# Walking an Antibody Across a DUF4286 Domain, One Change at a Time

The target is a DUF4286 domain-containing protein from an unclassified member of the Bacteroidota; the sequence shown may be one domain of it.

Target sequence: MYIYNVTIKIDKSIEEEWLKWMNTEHIQEVIGTGLFHDYSFMELLEPQDEDGRTFVVQYYTNSLDKYNEYSTQHAMALRDKGIEKFGQQFVAFRTLLKKHI

Starting antibody, heavy chain (HC) and light chain (LC), each numbered sequentially from its first residue: VH: DVQLQESGPSLVKPSQTLSLTCSVTGDSVEHQAWSWIRKFPGNRLEYMGYVPYNGNTYYNPSLKSRISITRDTSKNQYYLDLNSVTTEDTATYYCANYNPGYWGQGTLVTVSA VL: DIVLTQSPATLSVTPGNSVSLSCRASQSVSRSLHWYQQKSHESPRLLIKYASKLESGIPSRFRGRGRGTRFRLSINSVETEDFGMYFCQQNFKKPRTFGGGTKLEIK

Computed backbone of the complex, before any changes:
């Protein structure tokens, strides 16, 4: 199983709006591609960061081909949508993981 | 492969509730958001709403409190209920996924006395 | 609501000729504009996603372009199977909306 892992640090000023957008729009749009069969959405609690909050969303797939389709056909447009809504008030770090157990 | 199939009555009387079922195969109804879309005579399409994975259902404001979209995971189905219909609700109703990219074949519902 | 205006309403073309269909949004939808084909008695079929990305299984004679408020769908060398209705659709802002459609018909 493969995990598309996105770590996002957000400014405190956008917390309420960003969380609403993630839960009601963005995650649904990623899952709606049909390329991931589940997700987890979590907050990083340690270490504490006084400059903002950090969240992690993980999207699960059993197929590298499905991840590659997401990366080539969907990712840029969905990332651009977030940037147009929130500007530079968040940063994201993206990794692809393979589950070993 | 994902497949969607609408079912329900083809004729509904004014003031009644229009109730439709969408049966989903090839994916779990709880794993993504599922939509209802309708096409009026004259080719106007309307996105009615969706039931998402996390339960925060969205409804088009034009339908307000008349619409309900629910799901049943044990049957792998989701549903449309449209209350207090009028002849202006006569349309072809489609179930679809969120984007949408997968559509059912559509079912014509006529609202007539 | 974001209004999508499609033009022309009807486009008559001889097979083999090329056409271009227009979709204009009342406000920016970024690249979140998609194109659908619908033939008589069929469900809509996704052709182009995100303004310019060809859906799998769609012939390369279909091409989308645009960003913001102005979008075009081009069909090079129209084939007889291409006749039908074409709709644009935006997913940028709720409620999600469709254009009024362009009917592509044989001349």
């Amino acid at each position: 199983m493969y995990i598309y892992n996105v770590t996002i640090k957000i400014d405190k000023s956008i917390e309420e709006e960003w969380l609403k957008w993630m839960n009601t729009e963005h995650i649904q749009e990623v899952i709606g591609t049909g390329l991931f069969h589940d997700y987890s959405f979590m907050e990083l609690l340690e270490p504490q960061d006084e400059d903002g909050r950090t969240f992690v969303v993980q999207y699960y797939t059993n197929s590298l081909d499905k991840y590659n389709e997401y990366s080539t056909q969907h990712a840029m447009a969905l990332r651009d949508k977030g940037i147009e809504k929130f500007g530079q008030q968040f940063v994201a770090f993206r990794t692809l993981l393979k589950k070993h157990i | 492969d994902v497949q969607l199939q609408e079912s329900g009555p083809s004729l509904v009387k004014p003031s009644q509730t229009l109730s439709l079922t969408c049966s989903v195969t090839g994916d779990s109804v709880e794993h993504q958001a599922w939509s209802w879309i309708r096409k009026f005579p004259g080719n106007r399409l309307e996105y009615m709403g969706y039931v998402p994975y996390n339960g925060n259902t969205y409804y088009n404001p034009s339908l307000k409190s008349r619409i309900s979209i629910t799901r049943d995971t044990s049957k792998n189905q989701y549903y449309l209920d449209l209350n207090s219909v009028t002849t202006e609700d006569t349309a072809t109703y489609y179930c679809a996924n969120y984007n949408p990219g997968y559509w059912g074949q559509g079912t014509l519902v006529t609202v007539s006395a | 609501d974001i209004v999508l205006t499609q033009s022309p309403a009807t486009l008559s073309v001889t097979p083999g000729n090329s056409v271009s269909l227009s979709c204009r949004a009342s406000q920016s939808v970024s690249r979140s504009l998609h194109w659908y084909q619908q033939k008589s008695h069929e469900s809509p079929r996704l052709l182009i996603k995100y303004a310019s990305k060809l859906e799998s299984g769609i012939p390369s004679r279909f091409r989308g372009r645009g960003r913001g408020t102005r979008f075009r769908l081009s069909i090079n060398s129209v084939e007889t199977e291409d006749f039908g209705m074409y709709f644009c659709q935006q997913n940028f802002k709720k409620p999600r909306t469709f254009g009024g459609g362009t009917k592509l018909e044989i001349k």

Every structure and every binding outcome described here is a computer estimate based on predicted interfaces, and nothing has been measured at the bench.

## Trial 1: HC p.Asn99Ile

The first trial changes one residue in CDR-H3, HC p.Asn99Ile. It performs on a par in silico with the parent sequence, meaning the best design so far, which here is the starting antibody. The parent sequence therefore stays as it is. Asn99 only grazes the target's Glu29, Gly32 and Thr33 in the model, and Ile99 is just as peripheral, grazing Thr33 and His74. A side chain with so little contact probably has little to lose or gain when its polarity changes.

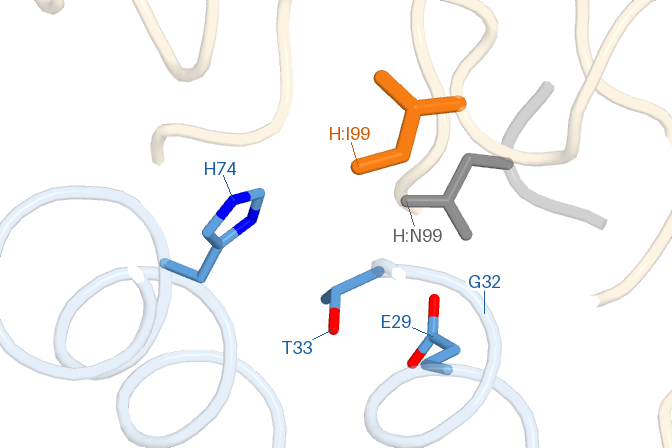
Close-up of HC p.Asn99Ile near target residues Glu29, Gly32, Thr33 and His74, with the old side chain in gray, the new one in orange and the target in blue. Dashes in these pictures mark polar contacts in a single prediction; the discussion ignores those that don't recur across predictions.

## Trial 2: HC p.His31Thr and LC p.Ser30Gln

This trial pairs a CDR-H1 change, HC p.His31Thr, with a CDR-L1 change, LC p.Ser30Gln. Together they underperform in silico by a wide margin, and neither is kept. In the parent sequence, HC His31 lightly touches the target's Ile31 and His37, while LC Ser30 hydrogen-bonds to Glu84. The double variant gives no binding arrangement that the model trusts, so its new contacts cannot be read. Glutamine is polar like serine but longer, and the extra length may fit poorly beside Glu84; the pair leaves open which change does the harm.

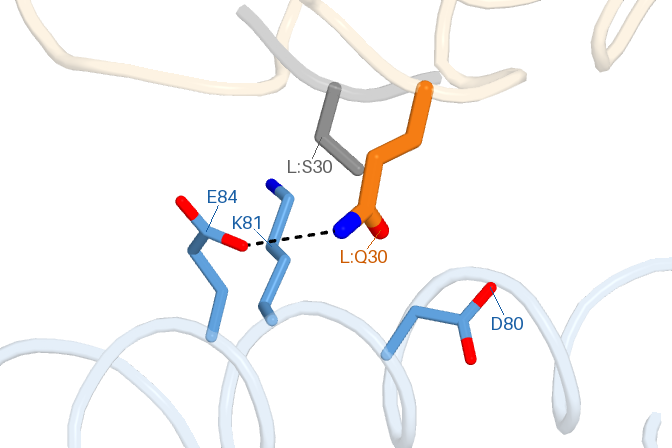
Close-up of LC p.Ser30Gln near target residues Asp80, Lys81 and Glu84.

## Trial 3: HC p.Tyr53His and LC p.Phe92Trp

Here one change falls in CDR-H2, HC p.Tyr53His, and the other in CDR-L3, LC p.Phe92Trp. The pair outperforms the parent sequence in silico, so both are carried forward. Tyr53 hydrogen-bonds to the target's Asp38 and packs against Tyr39; His53 gives up that hydrogen bond but packs against Ile31 as well as Tyr39. On the light chain, Phe92 rests on Lys81 alone, whereas Trp92 spreads over Asp80, Lys81 and Glu84. The larger aromatic surface of tryptophan plausibly helps, though the two changes are not separated.

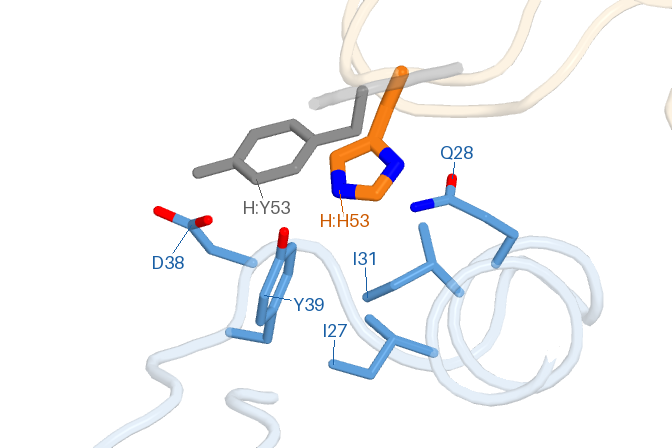
Close-up of HC p.Tyr53His near target residues Ile27, Gln28, Ile31, Asp38 and Tyr39.

## Trial 4: HC p.Asn99Asp and LC p.Tyr50Phe

HC p.Asn99Asp in CDR-H3 is combined with LC p.Tyr50Phe in CDR-L2. The result underperforms far below the parent sequence in silico, and both changes are dropped. Tyr50 packs on the target's Gln73, His74 and Ala77 and hydrogen-bonds to His74, while Asn99 sits at the edge near Glu29. The variant has no dependable modelled pose. Two costs are possible: phenylalanine cannot hydrogen-bond through its side chain, and aspartate brings a negative charge close to Glu29. The trial cannot apportion them.

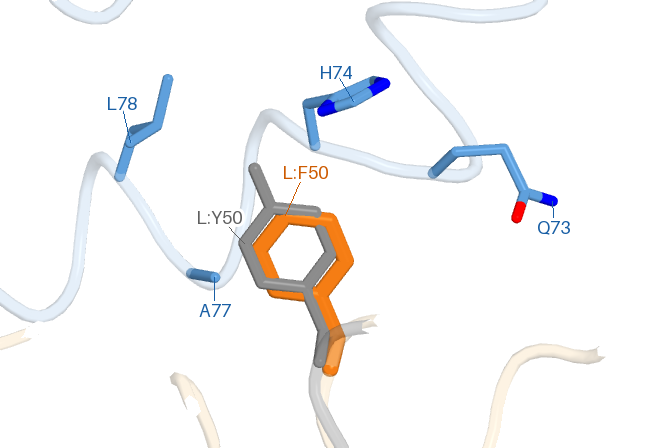
Close-up of LC p.Tyr50Phe, laid onto the earlier design's pose, near target residues Gln73, His74, Ala77 and Leu78.

## Trial 5: HC p.His31Gly and LC p.Tyr50His

This trial makes HC p.His31Gly in CDR-H1 and returns to CDR-L2 with LC p.Tyr50His. It comes out level with the parent sequence in silico, which is left unchanged. Gly31 still skims the target's Ile31 and also reaches His37. His50 keeps the hydrogen bond to His74 and the packing on His74 and Ala77, but no longer packs on Gln73; nearby, LC Lys49 gains a hydrogen bond to Gln73. Histidine is both aromatic and able to hydrogen-bond, which may be why it substitutes acceptably for tyrosine.

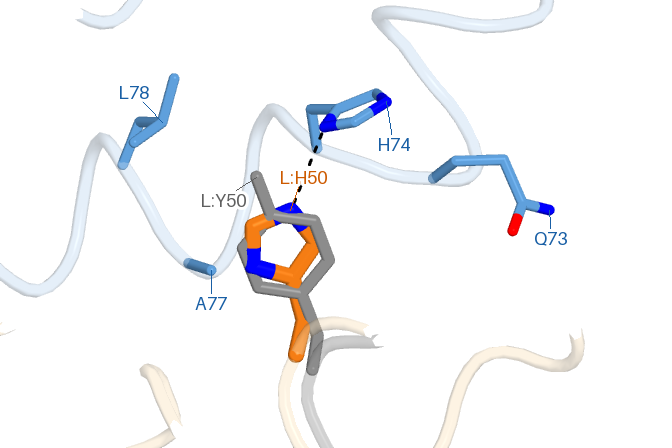
Close-up of LC p.Tyr50His near target residues Gln73, His74, Ala77 and Leu78.

## Trial 6: LC p.Ser30Phe and LC p.Lys53Met

Both changes are on the light chain: p.Ser30Phe in CDR-L1 and p.Lys53Met in CDR-L2. The double variant underperforms heavily in silico, and the parent sequence stands. Before the change, Ser30 hydrogen-bonds to the target's Asp80, and the Lys53 side chain hydrogen-bonds to the backbone of Thr72 while packing on Gln73. Afterward, the model cannot place the antibody with any assurance. Phenylalanine puts a bulky apolar group beside charged Asp80, a likely mismatch, but methionine's share of the loss remains unknown.

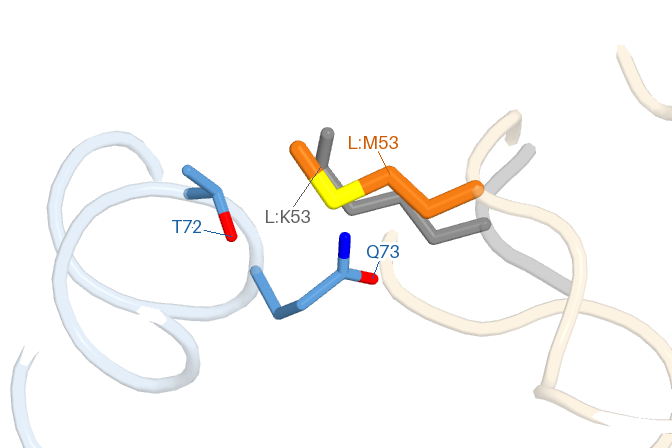
Close-up of LC p.Lys53Met near target residues Thr72 and Gln73.

## Trial 7: HC p.Asn99Ser, LC p.Ser30Asn and LC p.Lys49Arg

Three changes are made together: HC p.Asn99Ser in CDR-H3, LC p.Ser30Asn in CDR-L1 and LC p.Lys49Arg in the framework. They underperform in silico by a large amount, so none is adopted. In the parent sequence, Asn99 skirts the target's Glu29, Gly32 and Thr33, Ser30 hydrogen-bonds to Asp80, and Lys49 packs on Gln73 and His74. Each replacement is chemically mild, and the variant yields no reliable pose. The contacts do not explain so large a drop.

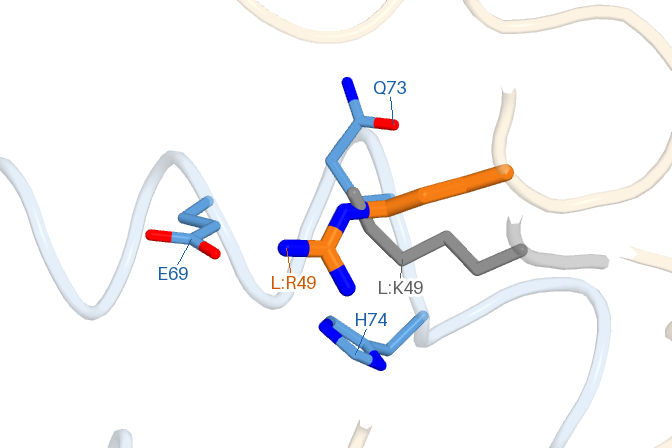
Close-up of LC p.Lys49Arg near target residues Glu69, Gln73 and His74.

## Trial 8: HC p.Pro52Gly, LC p.Tyr50Gln and LC p.Asn91Lys

This set joins HC p.Pro52Gly in CDR-H2 to LC p.Tyr50Gln in CDR-L2 and LC p.Asn91Lys in CDR-L3. It falls far short of the parent sequence in silico, which is retained. Pro52 packs on the target's Gln28, Tyr50 covers Gln73, His74 and Ala77, and the backbone of Asn91 hydrogen-bonds to Lys81. No trustworthy pose emerges for the variant. Placing a lysine next to the target's Lys81 sets two positive charges against each other, one plausible contributor among three changes.

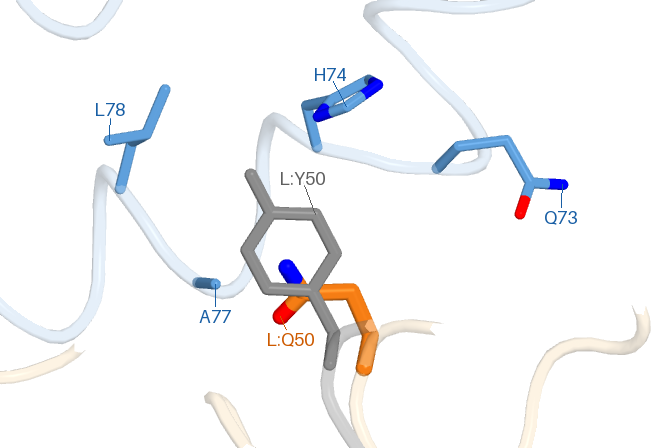
Close-up of LC p.Tyr50Gln near target residues Gln73, His74, Ala77 and Leu78.

## Trial 9: HC p.Asn56Gln and LC p.Asn91Ser

HC p.Asn56Gln in CDR-H2 is tried with LC p.Asn91Ser in CDR-L3. This pair outperforms the parent sequence in silico, and Gln56 and Ser91 both move into it. Asn56 has no lasting contact with the target; the longer Gln56 just reaches Gln28. At LC position 91, the hydrogen bond to Lys81 comes from the antibody's backbone, so it survives the swap to serine. These contact differences are small, and they do not fully account for the gain.

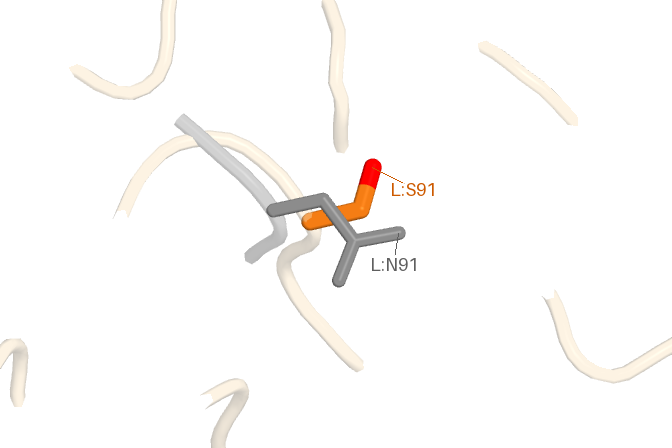
Close-up of LC p.Asn91Ser, with no target residue close enough to be drawn.

## Trial 10: HC p.His53Met, LC p.Ser30Arg and LC p.Trp92Leu

Two positions changed earlier are revisited, with HC p.His53Met in CDR-H2 and LC p.Trp92Leu in CDR-L3, alongside LC p.Ser30Arg in CDR-L1. The trio underperforms in silico, and the parent sequence holds. Met53 packs on the same target residues as His53 (Ile27, Gln28, Ile31 and Tyr39) but trades a hydrogen bond to Tyr39 for a backbone one to Gln28. Arg30 gains salt bridges with Asp80 and Glu84. Leu92, however, packs only on Lys81, losing Asp80, Glu84 and a backbone hydrogen bond. Leucine's smaller, non-aromatic surface may outweigh the added charge pairing.

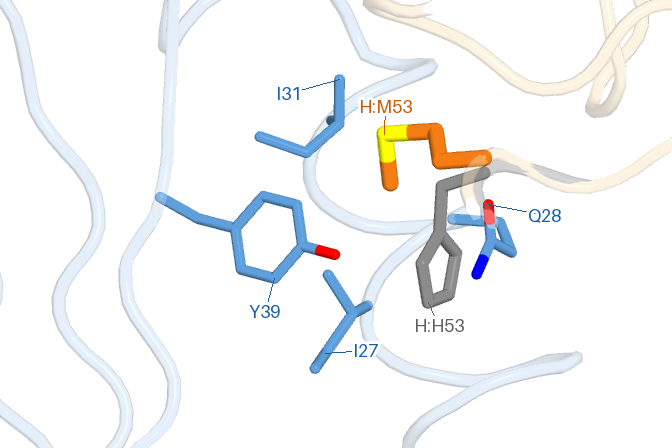
Close-up of HC p.His53Met, with the old binder laid onto the new pose, near target residues Ile27, Gln28, Ile31 and Tyr39.

## Trial 11: HC p.Pro52Ala and LC p.Trp92Phe

The changes are HC p.Pro52Ala in CDR-H2 and LC p.Trp92Phe in CDR-L3. Measured against the parent sequence, the pair underperforms in silico and is set aside. Ala52 merely brushes the target's Gln28, where Pro52 packs on it, and neighboring HC His53 loses its contacts with Ile27 and Gln28 and its hydrogen bond to Tyr39. Phe92 keeps the backbone hydrogen bond to Lys81 but no longer packs on Asp80. Less aromatic surface at LC position 92 is a reasonable suspect, though not an isolated one.

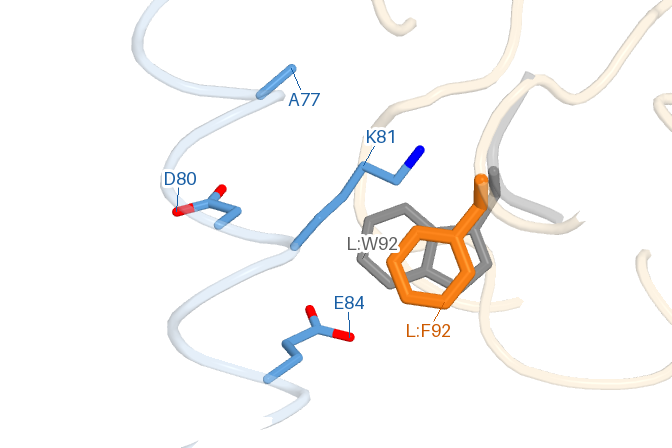
Close-up of LC p.Trp92Phe near target residues Ala77, Asp80, Lys81 and Glu84.

## Trial 12: HC p.Asn99Tyr and LC p.Lys53Ile

CDR-H3 receives HC p.Asn99Tyr, and CDR-L2 receives LC p.Lys53Ile. Combined, they match the parent sequence in silico without passing it, so neither enters it. Tyr99 appears to do much more than Asn99: it hydrogen-bonds to the target's Glu29 and packs on Glu29, Gly32, Thr33 and His74. Ile53 keeps its packing on Gln73 but loses the hydrogen bond to the backbone of Thr72. The extra contacts of Tyr99 bring no net predicted gain, a reminder that a longer contact list is not a better design by itself.

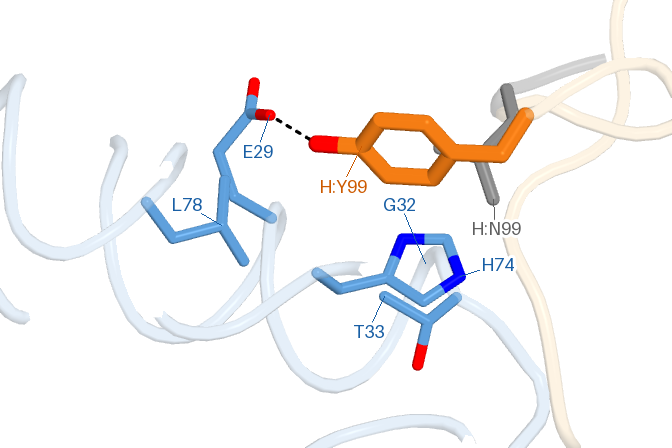
Close-up of HC p.Asn99Tyr near target residues Glu29, Gly32, Thr33, His74 and Leu78.

## Trial 13: LC p.Lys53Ile

Now LC p.Lys53Ile in CDR-L2 is tested alone. It outperforms the parent sequence in silico and is carried forward. The side chain of Lys53 hydrogen-bonds to the backbone of the target's Thr72 and packs on Gln73; Ile53 retains only the packing. The contacts therefore do not explain the gain. Since this is the previous trial without Tyr99, the comparison suggests that Tyr99 cancels the benefit of Ile53.

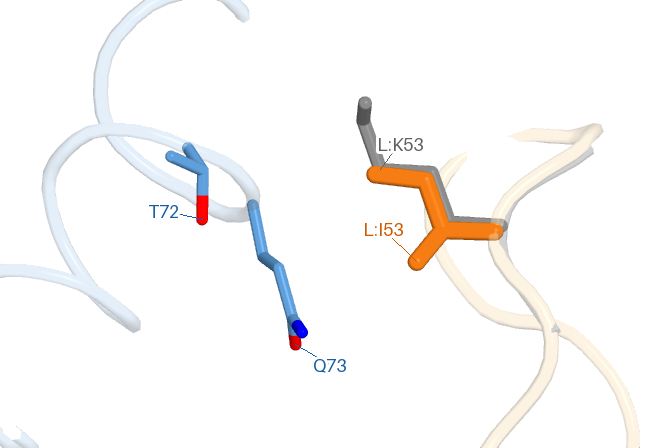
Close-up of LC p.Lys53Ile near target residues Thr72 and Gln73.

## Trial 14: HC p.Asn99Leu and LC p.Trp92Phe

HC p.Asn99Leu in CDR-H3 accompanies a second test of LC p.Trp92Phe in CDR-L3. The pair underperforms in silico, leaving the parent sequence untouched. Leu99 makes no steady contact, while Asn99 at least grazes the target's Gly32, Thr33 and His74. Phe92 still packs on Lys81 and Glu84 but loses Asp80 and the backbone hydrogen bond to Lys81. As before, the smaller aromatic ring is a likely but unproven part of the cost.

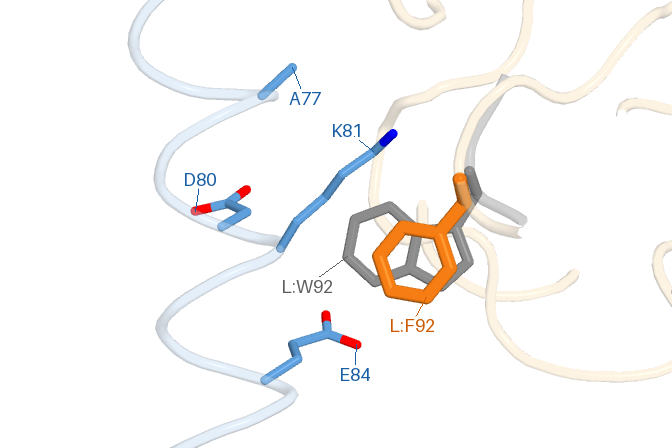
Close-up of LC p.Trp92Phe near target residues Ala77, Asp80, Lys81 and Glu84.

## Trial 15: LC p.Lys94Arg

A single CDR-L3 change, LC p.Lys94Arg, is made here. Its performance in silico is about equal to that of the parent sequence, which does not take it up. Lys94 lightly touches the target's Thr24, Glu25 and Gln28. Arg94 engages more firmly, forming a salt bridge with Glu25 and a hydrogen bond to the backbone of Thr24, and LC Arg96 gains a salt bridge with Glu29. Opposite charges suit this spot, yet lysine already supplies a positive charge, which may limit the benefit.

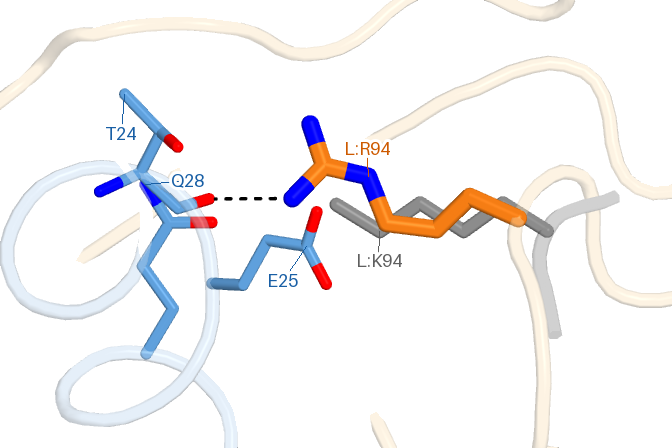
Close-up of LC p.Lys94Arg near target residues Thr24, Glu25 and Gln28.

## Trial 16: HC p.Asn99Lys and LC p.Arg31Tyr

This trial combines HC p.Asn99Lys in CDR-H3 with LC p.Arg31Tyr in CDR-L1. It underperforms the parent sequence in silico by a wide margin, and both changes are discarded. Arg31 packs on the target's Met76 and Ala77 and forms a salt bridge with Asp80; Asn99 remains marginal. The model offers no credible pose for the variant. Tyrosine lacks the positive charge needed to pair with Asp80, a probable cost, but the part played by Lys99 is unresolved.

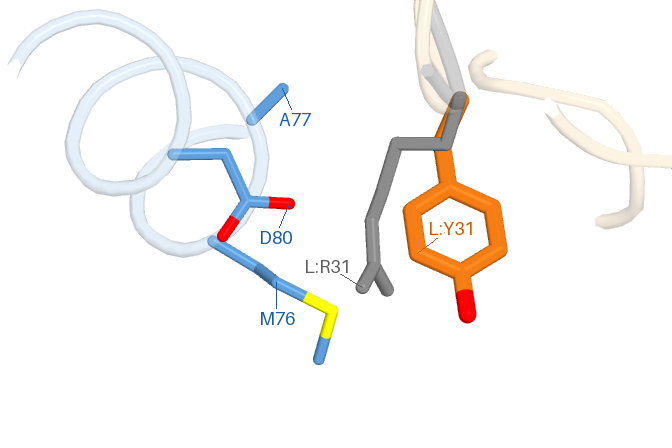
Close-up of LC p.Arg31Tyr near target residues Met76, Ala77 and Asp80.

## Trial 17: HC p.Pro52Ala and LC p.Tyr50Asn

HC p.Pro52Ala in CDR-H2 returns with a new partner, LC p.Tyr50Asn in CDR-L2. The two outperform the parent sequence in silico, and both join it. Ala52 packs on the target's Gln28 just as Pro52 does, and HC Gln56 now hydrogen-bonds to the same residue. Asn50 hydrogen-bonds to the backbone of Gln73 and packs on Ala77, but gives up the contacts with His74. With losses on one chain and a gain on the other, the contacts do not show which change matters more.

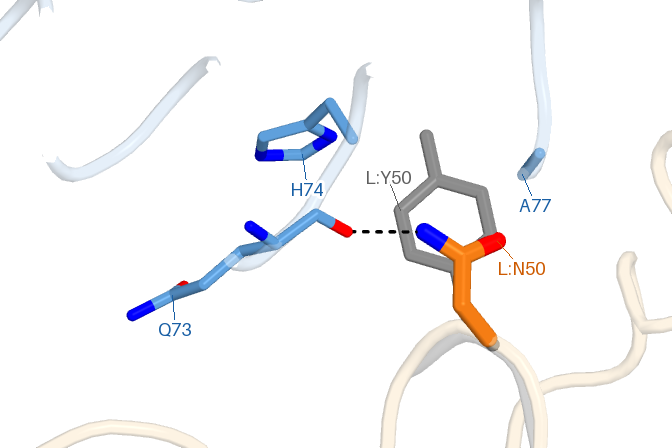
Close-up of LC p.Tyr50Asn near target residues Gln73, His74 and Ala77.

## Trial 18: LC p.Asn50Tyr, LC p.Lys94Arg and LC p.Arg96Tyr

Three light-chain changes come together: p.Asn50Tyr in CDR-L2, and p.Lys94Arg and p.Arg96Tyr in CDR-L3. They outperform the parent sequence in silico, and all three are kept. Tyr50 recovers its packing on the target's Gln73, His74 and Ala77 and its hydrogen bond to His74. Arg94 again pairs with Glu25 and hydrogen-bonds to the backbone of Thr24. Tyr96 grazes Glu29 and Lys81, where Arg96 has no steady contact. Tyrosine's broad, polar-tipped ring probably suits the site at position 50, but credit belongs to the set.

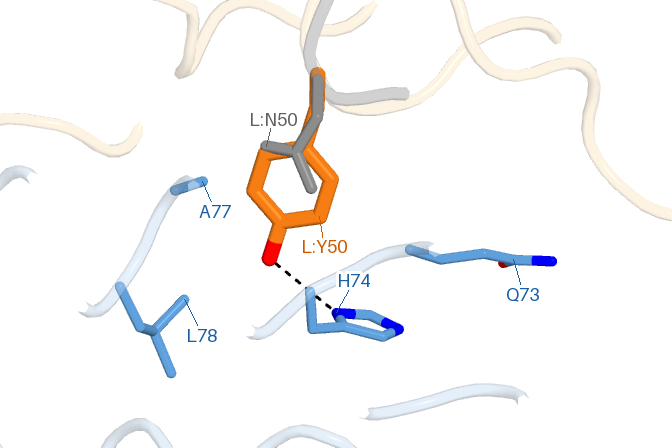
Close-up of LC p.Asn50Tyr near target residues Gln73, His74, Ala77 and Leu78.

## The Final Design

The last parent sequence is the overall best, and it outperforms the starting antibody in silico by a wide margin. It carries HC Ala52, His53 and Gln56, and LC Ile53, Ser91, Trp92, Arg94 and Tyr96; LC position 50 is back to its original tyrosine.

Final antibody, HC and LC: VH: DVQLQESGPSLVKPSQTLSLTCSVTGDSVEHQAWSWIRKFPGNRLEYMGYVAHNGQTYYNPSLKSRISITRDTSKNQYYLDLNSVTTEDTATYYCANYNPGYWGQGTLVTVSA VL: DIVLTQSPATLSVTPGNSVSLSCRASQSVSRSLHWYQQKSHESPRLLIKYASILESGIPSRFRGRGRGTRFRLSINSVETEDFGMYFCQQSWKRPYTFGGGTKLEIK

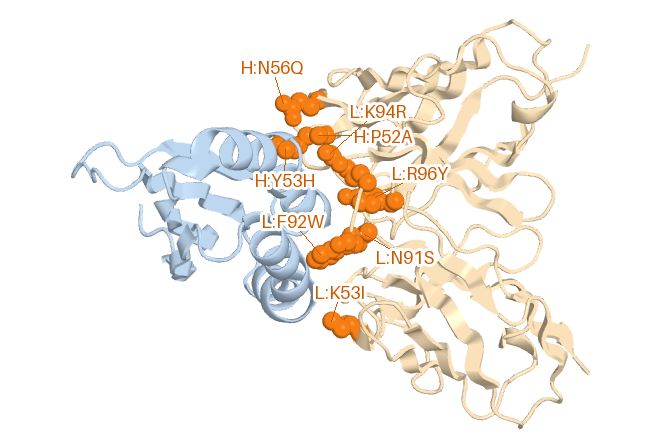
The whole final complex, with the target in pale blue, the binder in pale orange and the side chains that differ from the start as orange spheres.

## What This Target Wants from a Binder

The predictions favor a light chain that matches the target's acidic patches with positive charge. In the final model, LC Arg31 and Arg67 pair with Asp80, Lys49 with Glu69, and Arg94 with Glu25. Arg94 alone brings no gain, so it is best seen as compatible rather than decisive.

Between these charges, LC position 92 favors a large aromatic side chain. Tryptophan arrives in an improving pair, and phenylalanine and leucine appear only in combinations that lose ground, though never alone. Position 50 suits tyrosine, with histidine apparently tolerated; asparagine also features in an improving pair, so the preference is not absolute. Isoleucine at position 53 has the clearest support, because it was tested by itself.

On the heavy chain, the predictions favor a compact CDR-H2 surface around Gln28: Ala52, His53 and Gln56, all adopted in pairs. Asn99 is best left alone, since none of its replacements shows a benefit.

What to avoid is less certain, because most poor results come from combined changes. The predictions advise against replacing LC Ser30, whose four substitutes all sit in losing sets, and against removing the charge of LC Arg31. By simple charge logic, a lysine facing Lys81 or an aspartate near Glu29 is also a poor bet.